Target: a Peptidase M4 sequence from Gammaproteobacteria, possibly one domain of the full protein: MAHESEKDLSSQVLDWVAQGRVLPLDSLLQRYQGRLDGRLLDLEVEQEGDRIIYELEILRQNGQVIEIKLDAATGEWLTDEGH

Starting binder, a nanobody, with both chains numbered sequentially as shown: QVQLQQSGGGLVQAGGSLRLSCAASGRTFSILIVGWFRQAPGKEREFVGGISWSSGSTTYADSVRGRFTISRDDAKATVYLQMNSLKPEDTAVYYCATSNSISGDIVEEDFDIWGQGTQVTVSS

Co-folded model of the target and the binder:
């Protein structure tokens, strides 16, 4: 049986955006303009239960690469900060 | 992955109008900025205008401000370039592209996905 090491959620995310359950990434990033800069290197979408998560790898202008997680419905910043 | 499919170019007389379309497919939820660029024969490619994917905030080059308008249709994941009051100097291949810049700065080197290009020819 073929297995998926990671399910492609792209069409599901588009449905969720149309339904208003999640937001497009650029809308969420505008909330953090004072805290985030640089370039998006990678974007993954995860589902954890009923929660949809955008996982971002970002090259900051200072040269640091960071990884963050955003709740795709609320924009809540979920990971790797002193939370 | 995002793909961009362009349409809507052609031949028009000076003073006329055209609307270019840039239809996005694939992971369109990942798009941050869409930009329009153009390249005339023998010239360097130049920025025309851009739009923030979800907010709709737009920016234009001075040479087209007031004549060109960028808009989007969320349901179709499509960005439009409405070109009015066209001049022969607007003759070029027009490209749409997406940027991965988080800060929203318009720098051509940040645009990594490009449409195939469409010819616009403005005759006098």
């Amino acid at each position: 049986m073929a297995h998926e090491s990671e399910k492609d959620l792209s069409s599901q995310v588009l449905d969720w955006v149309a339904q208003g359950r999640v937001l497009p990434l650029d809308s969420l990033l505008q909330r953090y303009q004072g805290r985030l800069d640089g370039r998006l290197l990678d974007l993954e979408v995860e589902q954890e239960g009923d929660r949809i998560i955008y996982e971002l790898e970002i090259l900051r202008q200072n040269g640091q690469v960071i990884e963050i997680k955003l709740d795709a419905a609320t924009g809540e910043w979920l990971t790797d900060e002193g939370h | 992955q995002v793909q961009l499919q362009q349409s809507g170019g052609g031949l028009v007389q000076a003073g006329g109008s055209l609307r270019l379309s840039c239809a996005a497919s694939g992971r369109t939820f990942s798009i941050l900025i869409v930009g329009w660029f153009r390249q005339a024969p023998g010239k360097e490619r130049e920025f025309v205008g851009g739009i923030s994917w979800s907010s709709g905030s737009t920016t234009y080059a001075d040479s087209v401000r007031g004549r060109f308008t960028i808009s989007r249709d969320d349901a179709k994941a499509t960005v439009y370039l409405q070109m009015n009051s066209l001049k022969p100097e607007d003759t070029a291949v027009y490209y749409c592209a997406t940027s991965n810049s988080i800060s929203g700065d318009i720098v051509e080197e940040d645009f990594d996905i490009w449409g195939q290009g469409t010819q616009v020819t403005v005759s006098s």

All structures here are predicted, and every binding outcome is computed from how well a structure prediction model rates the interface; nothing has been measured.

## Design 1: F29Y

Our calculations indicate that F29Y disfavors complex formation with the target. Residue 29 sits in CDR1. In the reference, Phe29 is buried against target Ser10, Val13, Leu14, Leu43, Val45 and Tyr54, and its backbone pairs with target Leu25. Tyr29 touches only Leu9, Ser10 and Leu43, and the backbone pairing is gone. The added hydroxyl probably sits poorly in such a greasy pocket. The starting binder remains the reference.

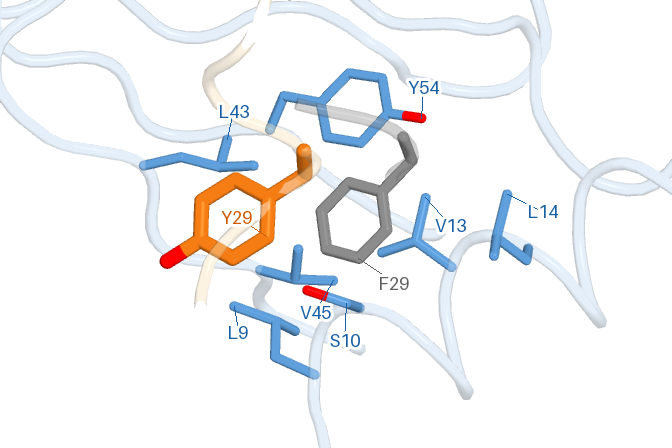
Close-up of F29Y, with the old side chain in gray, the new one in orange and target residues including Ser10, Val13, Leu14 and Leu43 in blue. The close-ups each come from a single predicted structure, whose polar contacts are dashed; the discussion ignores those that don't recur across predictions.

## Design 2: S103R

S103R vs. the reference (predicted binding): advantage to the reference, which stays unchanged. Ser103, in CDR3, lies loosely near target Gly38 and Gln61. Arg103 finds no lasting partner on the target, and the modelled binder settles differently. Phe29 loses target Val13 and Val45, while Arg27 trades a hydrogen bond to the backbone of target Leu43 for a salt bridge with target Asp42. A likely reason is that a long, charged side chain has been added with nothing to pair with.

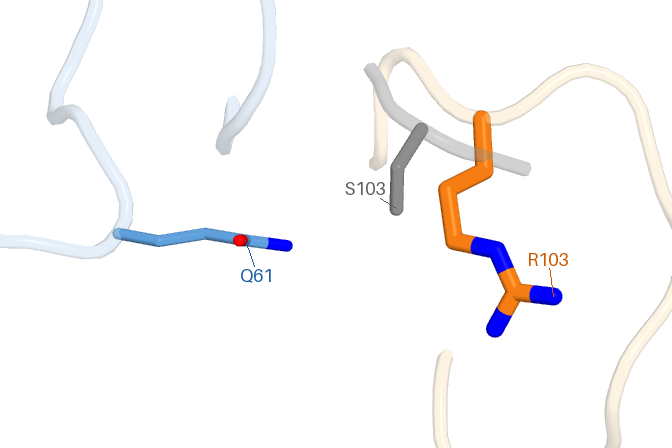
Close-up of S103R, with target Gln61 drawn.

## Design 3: G104N/V107P

For G104N/V107P, predicted binding to the target is lower, so neither mutation is kept. Both positions are in CDR3, and neither Gly104 nor Val107 has a steady target contact in the reference. Asn104 gains one, lying against target Gln30 and Gln33 with a hydrogen bond to Gln33. Pro107 still touches nothing. Meanwhile the pose shifts, and Phe29 loses target Ser10 and Val13. That loss of apolar burial may outweigh the new polar contact, but the model doesn't show which mutation is responsible.

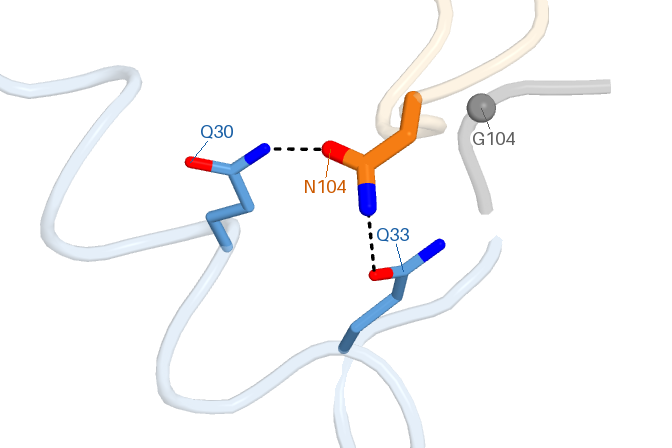
Close-up of G104N, with target Gln30 and Gln33 drawn.

## Design 4: G26E/R27K

Comment attached to G26E/R27K: seems to hurt predicted binding. The reference is unchanged. Both residues are in CDR1. Gly26 only grazes target Leu14, and Glu26 makes no steady contact. Arg27 uses its side chain to hydrogen-bond the backbone of target Leu43; Lys27 keeps the positive charge but reaches nothing. Losing that anchor is a plausible cause, though the mutations come as a pair and the pose moves too.

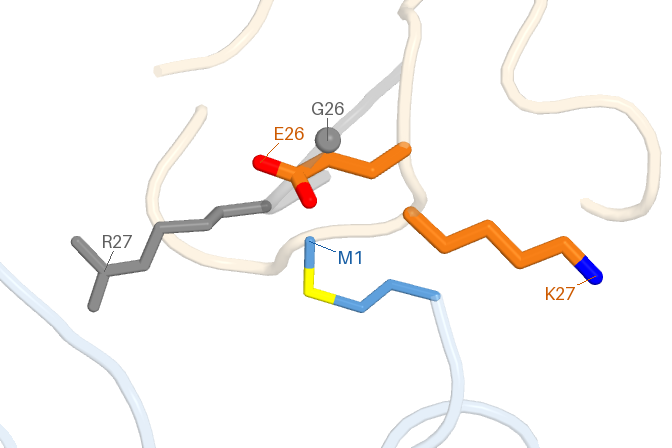
Close-up of R27K and G26E, with target Met1 drawn.

## Design 5: F29M

Should F29M be made, recognition of the target is expected to continue essentially unaltered. With no gain, the reference keeps Phe29. Met29 holds on to target Ser10 and Leu43 but gives up the rest of the pocket and the backbone pairing with target Leu25. The pose shifts, and Leu32 picks up target Leu40 while losing Leu25 and Asp26. Met is still flexible and apolar, which may be why this swap is tolerated when Tyr at the same position is not.

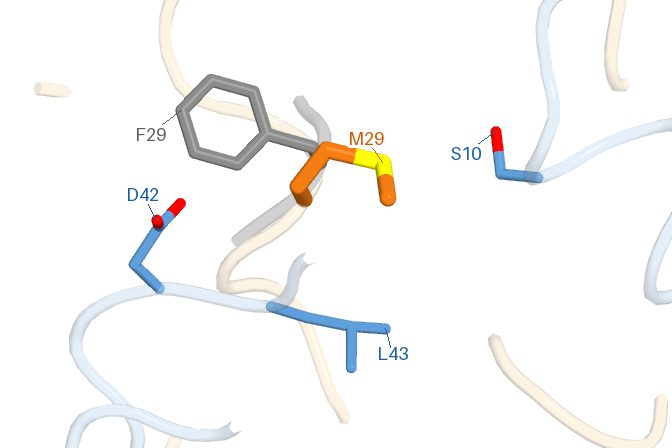
Close-up of F29M, with target Ser10, Asp42 and Leu43 drawn.

## Design 6: G26K/F29N/I31W/S103H

Our calculations indicate that G26K/F29N/I31W/S103H disfavors complex formation with the target, so none of the four is carried forward. The first three are in CDR1, the last in CDR3. Lys26 and Trp31 have no steady contact, and His103 only skims target Gln33. Asn29 hydrogen-bonds the backbone of target Leu43 and touches that residue, but the rest of the Phe29 pocket contacts disappear. Replacing a large apolar side chain with a small polar one probably contributes, although the four effects can't be separated.

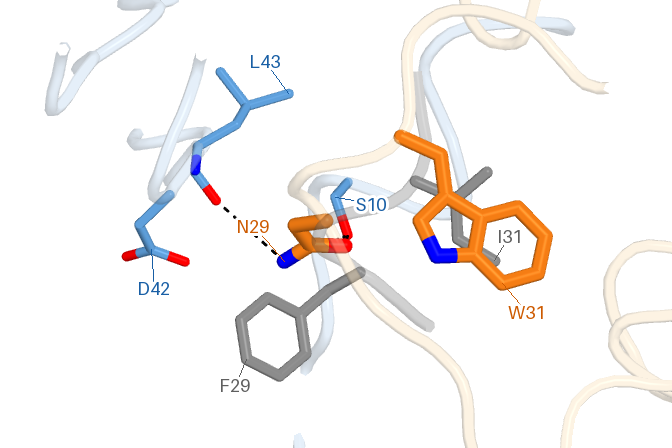
Close-up of F29N and I31W, with target Ser10, Asp42 and Leu43 drawn.

## Design 7: N100D

N100D vs. the reference (predicted binding): advantage to the reference, which keeps Asn100. This CDR3 residue pairs backbone to backbone with target Leu40, and its side chain also hydrogen-bonds the Leu40 backbone. Asp100 keeps the backbone pairing and gains a salt bridge with target Arg39, but loses the side-chain bond and the packing against Leu40. The inference is that the amide suits this spot better than a charge, even with an arginine next door.

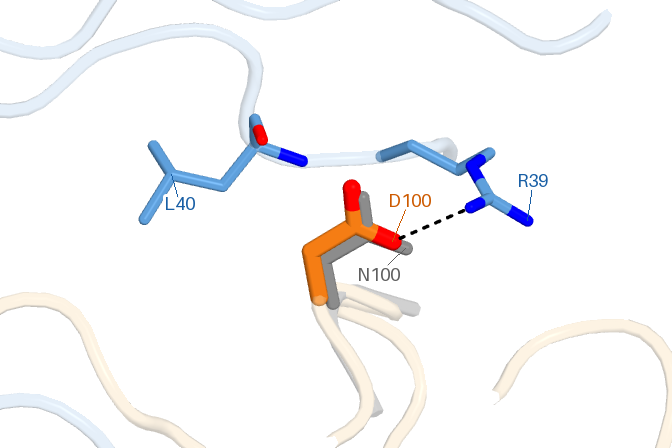
Close-up of N100D, with target Arg39 and Leu40 drawn.

## Design 8: T28S/F29L/L32F/S54G

For T28S/F29L/L32F/S54G, predicted binding to the target is much lower, and the reference stands. Three of these are in CDR1 and S54G is in CDR2. Leu29 and Ser28 only graze target Ser10. Phe32 has no steady contact, where Leu32 packed against target Leu25, Asp26 and Leu29. Gly54 has no side chain to replace the Ser54 hydrogen bonds to target Asp26 and Ser27. Losing so many contacts together plausibly explains the size of the drop, but not each mutation's share.

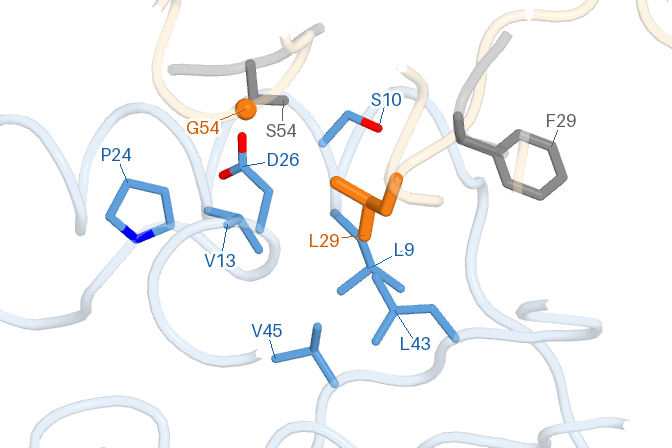
Close-up of F29L and S54G, with target residues including Ser10, Val13, Pro24, Asp26 and Leu43 drawn.

## Design 9: I31V/S54D

Comment attached to I31V/S54D: seems to hurt predicted binding badly. Neither mutation is kept. Ile31, in CDR1, barely meets target Asp26, and Val31 has no steady contact. In CDR2, Asp54 lies against target Leu14 and Pro24 and hydrogen-bonds the backbone of Leu25, yet its negative charge sits close to that of target Asp26. Repulsion between them is a reasonable suspect, though the pose also shifts and the mutations were not tested separately.

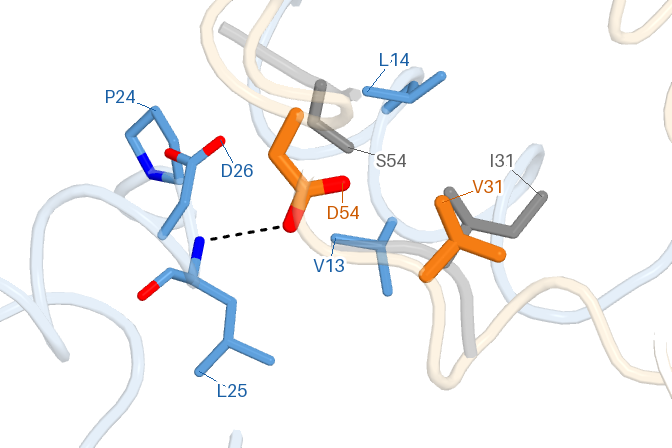
Close-up of S54D and I31V, with target Val13, Leu14, Pro24, Leu25 and Asp26 drawn.

## Design 10: S54F

Should S54F be made, recognition of the target is predicted to improve. This design becomes the new reference. Ser54 hydrogen-bonds target Asp26 and Ser27. Phe54 keeps the backbone bond to Asp26 and spreads over target Val13, Leu14, Pro24, Leu25 and Leu43. The pose shifts, and Phe29 lets go of Val13 and Val45. The likely gain is a large aromatic ring covering an apolar patch that serine is too small and polar to fill.

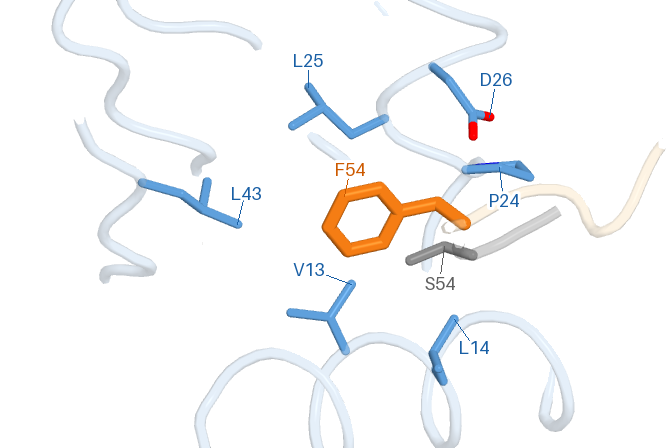
Close-up of S54F, with target Val13, Leu14, Pro24, Leu25, Asp26 and Leu43 drawn.

## Design 11: F29S/I102L

Our calculations indicate that F29S/I102L favors complex formation with the target, and both mutations join S54F in the reference. After the previous shift, Phe29 rests only on target Asp42. Ser29 hydrogen-bonds Asp42 and pairs its backbone with target Leu43. In CDR3, Leu102 keeps the contacts of Ile102: target Leu29, Asp37, Gly38, Arg39 and Ile58, plus backbone pairing with Gly38. A small polar residue plausibly suits an acidic neighbor better than an exposed ring, but the credit can't be split between the two.

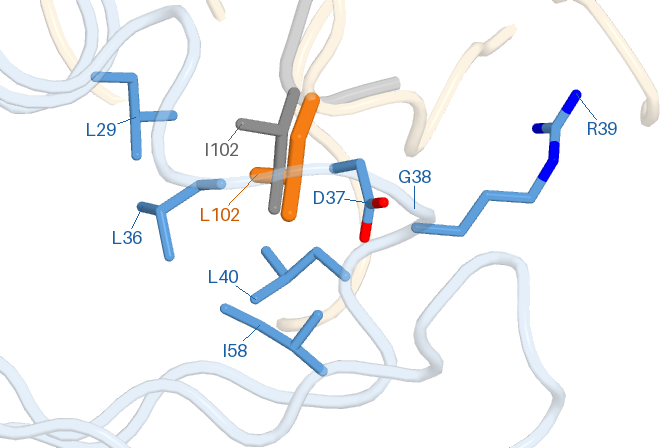
Close-up of I102L, with target residues including Leu29, Gly38, Arg39, Leu40 and Ile58 drawn.

## Design 12: R27N/S29W/S55H/N100Y

R27N/S29W/S55H/N100Y vs. the reference (predicted binding): large advantage to the reference, which stays as it was. In CDR1, Arg27 hydrogen-bonds the backbone of target Leu41 and forms a salt bridge with target Asp42; Asn27 does neither. Trp29 packs against target Leu9 and Leu43 but loses the Ser29 bonds. In CDR2, His55 still meets Pro24 and Asp26. In CDR3, Tyr100 keeps only the backbone pairing with target Leu40. The lost Arg27 charge pairing is a likely contributor, not a proven one.

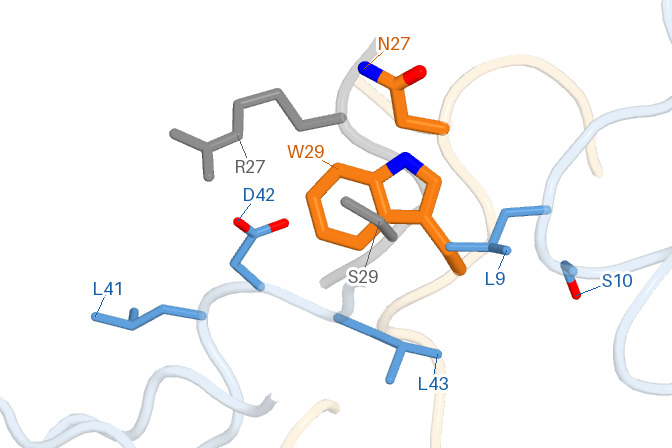
Close-up of S29W and R27N, with target Leu9, Ser10, Leu41, Asp42 and Leu43 drawn.

## Design 13: S29F/S101L

For S29F/S101L, predicted binding to the target is far lower, so Ser29 and Ser101 stay in the reference. Phe29 packs on target Asp42 and Leu43 but gives up the hydrogen bond to Asp42 and the backbone pairing with Leu43. Leu101, in CDR3, lies on target Arg39, which Ser101 barely meets. Elsewhere, the Asp110 salt bridge with Arg39 is lost. Both new side chains place apolar groups beside charged ones, which may be the problem, but their shares are unknown.

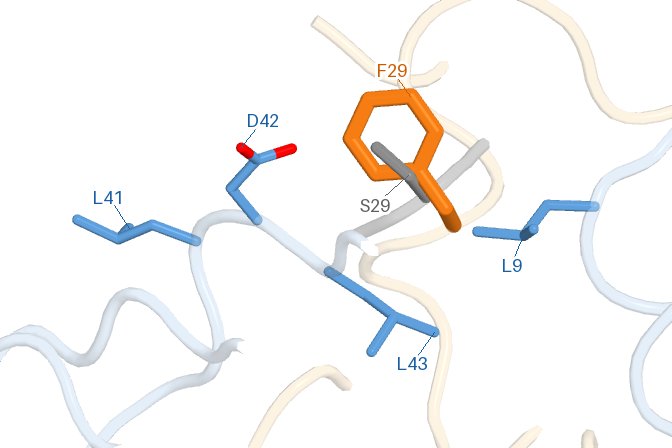
Close-up of S29F, with target Leu9, Leu41, Asp42 and Leu43 drawn.

## Design 14: S30I/S52G/F54Y/D112R

Comment attached to S30I/S52G/F54Y/D112R: seems to help predicted binding. All four enter the reference. Ile30, in CDR1, packs on target Leu40 and Asp42, where Ser30 met Leu41. In CDR2, Gly52 gives up a hydrogen bond to target Asp26, while Tyr54 still covers Ser10, Val13, Leu14, Pro24 and Leu25. In CDR3, Asp112 had a salt bridge with target Arg39; Arg112 packs on it despite the like charge. Ile30's added apolar surface may help, but the contacts don't clearly explain the gain.

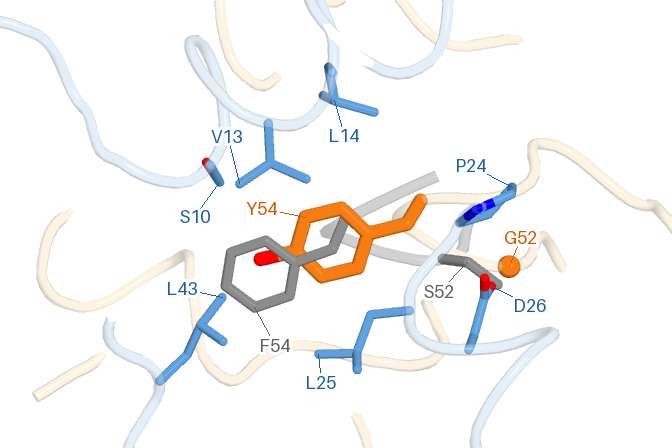
Close-up of F54Y and S52G, with target residues including Ser10, Val13, Leu14, Pro24, Leu25 and Asp26 drawn.

## Design 15: R27W/G52P/Y54F/N100G

Should R27W/G52P/Y54F/N100G be made, recognition of the target is predicted to deteriorate sharply. The reference is unchanged. The model doesn't settle on a trustworthy arrangement, so the new side chains' contacts can't be read. What is at stake is clearer: Arg27 bonds target Leu41 and Asp42, Tyr54 covers the apolar patch, and Asn100 holds target Leu40. Trp27 can't replace arginine's charge, a plausible part of the loss, but no single mutation can be blamed.

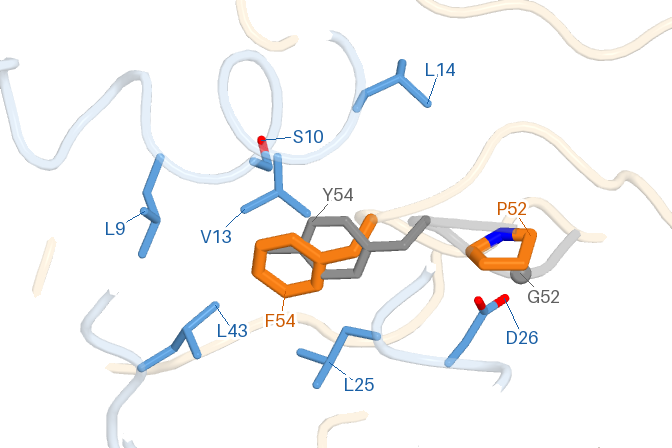
Close-up of Y54F and G52P, with target residues including Ser10, Val13, Leu14, Leu25 and Asp26 drawn.

## Design 16: Y54L/L102N

Our calculations indicate that Y54L/L102N disfavors complex formation with the target, and the reference keeps Tyr54 and Leu102. Leu54 still packs on target Val13, Leu14, Pro24 and Leu25 but drops Ser10. Leu102 packs on target Leu29, Leu36, Asp37, Gly38, Arg39, Leu40 and Ile58; Asn102 keeps only Leu29 from that set, adding hydrogen bonds to Gln33 and to the backbones of Leu29 and Leu36. A polar amide is probably a poor fit for this largely apolar pocket, though Y54L may contribute.

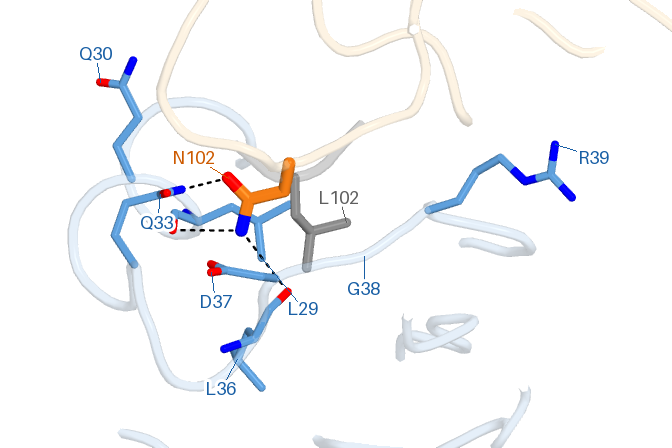
Close-up of L102N, with target residues including Leu29, Gln33, Leu36, Gly38 and Arg39 drawn.

## The best design

The best design is the reference set by design 14, predicted to bind far better than the starting nanobody. It carries F29S/S30I/S52G/S54Y/I102L/D112R relative to that start.

Final binder: QVQLQQSGGGLVQAGGSLRLSCAASGRTSIILIVGWFRQAPGKEREFVGGIGWYSGSTTYADSVRGRFTISRDDAKATVYLQMNSLKPEDTAVYYCATSNSLSGDIVEEDFRIWGQGTQVTVSS

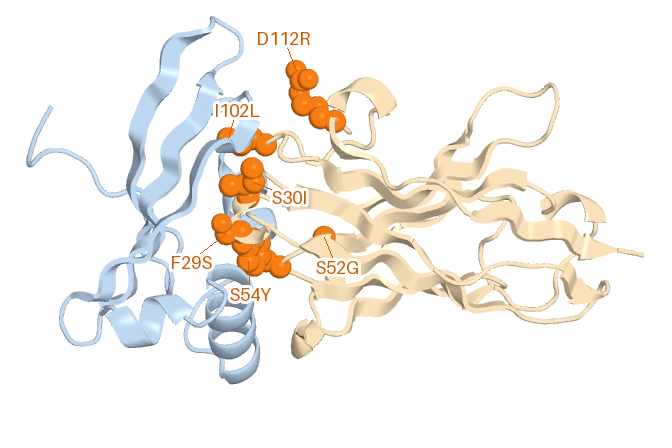
The whole final complex, with the target in pale blue, the binder in pale orange and the side chains that differ from the start as orange spheres.

## What this target wants from a binder

The predictions favor a large aromatic side chain at position 54, over target Val13, Leu14, Pro24 and Leu25. Phe beats Ser there on its own, and Tyr also serves in the best design. Asp, Gly and Leu appear only in weaker combinations; Asp also brings a negative charge near target Asp26.

Position 102 favors an apolar side chain, Ile or Leu, in the pocket around target Leu29, Leu36 and Ile58. Asn is best avoided, though it was tried only alongside Y54L.

Position 100 favors Asn, which holds the backbone of target Leu40. Asp is worse on its own, and Tyr and Gly fall in losing combinations.

Position 27 favors Arg, which can reach both target Asp42 and nearby backbone. Lys, Asn and Trp all sit in losing sets, so the case is consistent but not isolated.

Position 29 depends on the pose. In the starting pose Phe and Met are about equal and Tyr is worse; once an aromatic fills position 54, Ser is favored, and the sets that bring back a bulky ring do much worse.

Arg112 faces target Arg39 in the best design, but its own effect is unknown, so it's no argument for placing like charges together. Nor does a new contact guarantee a gain: Asn104 and Asp100 both make one in designs predicted to be worse.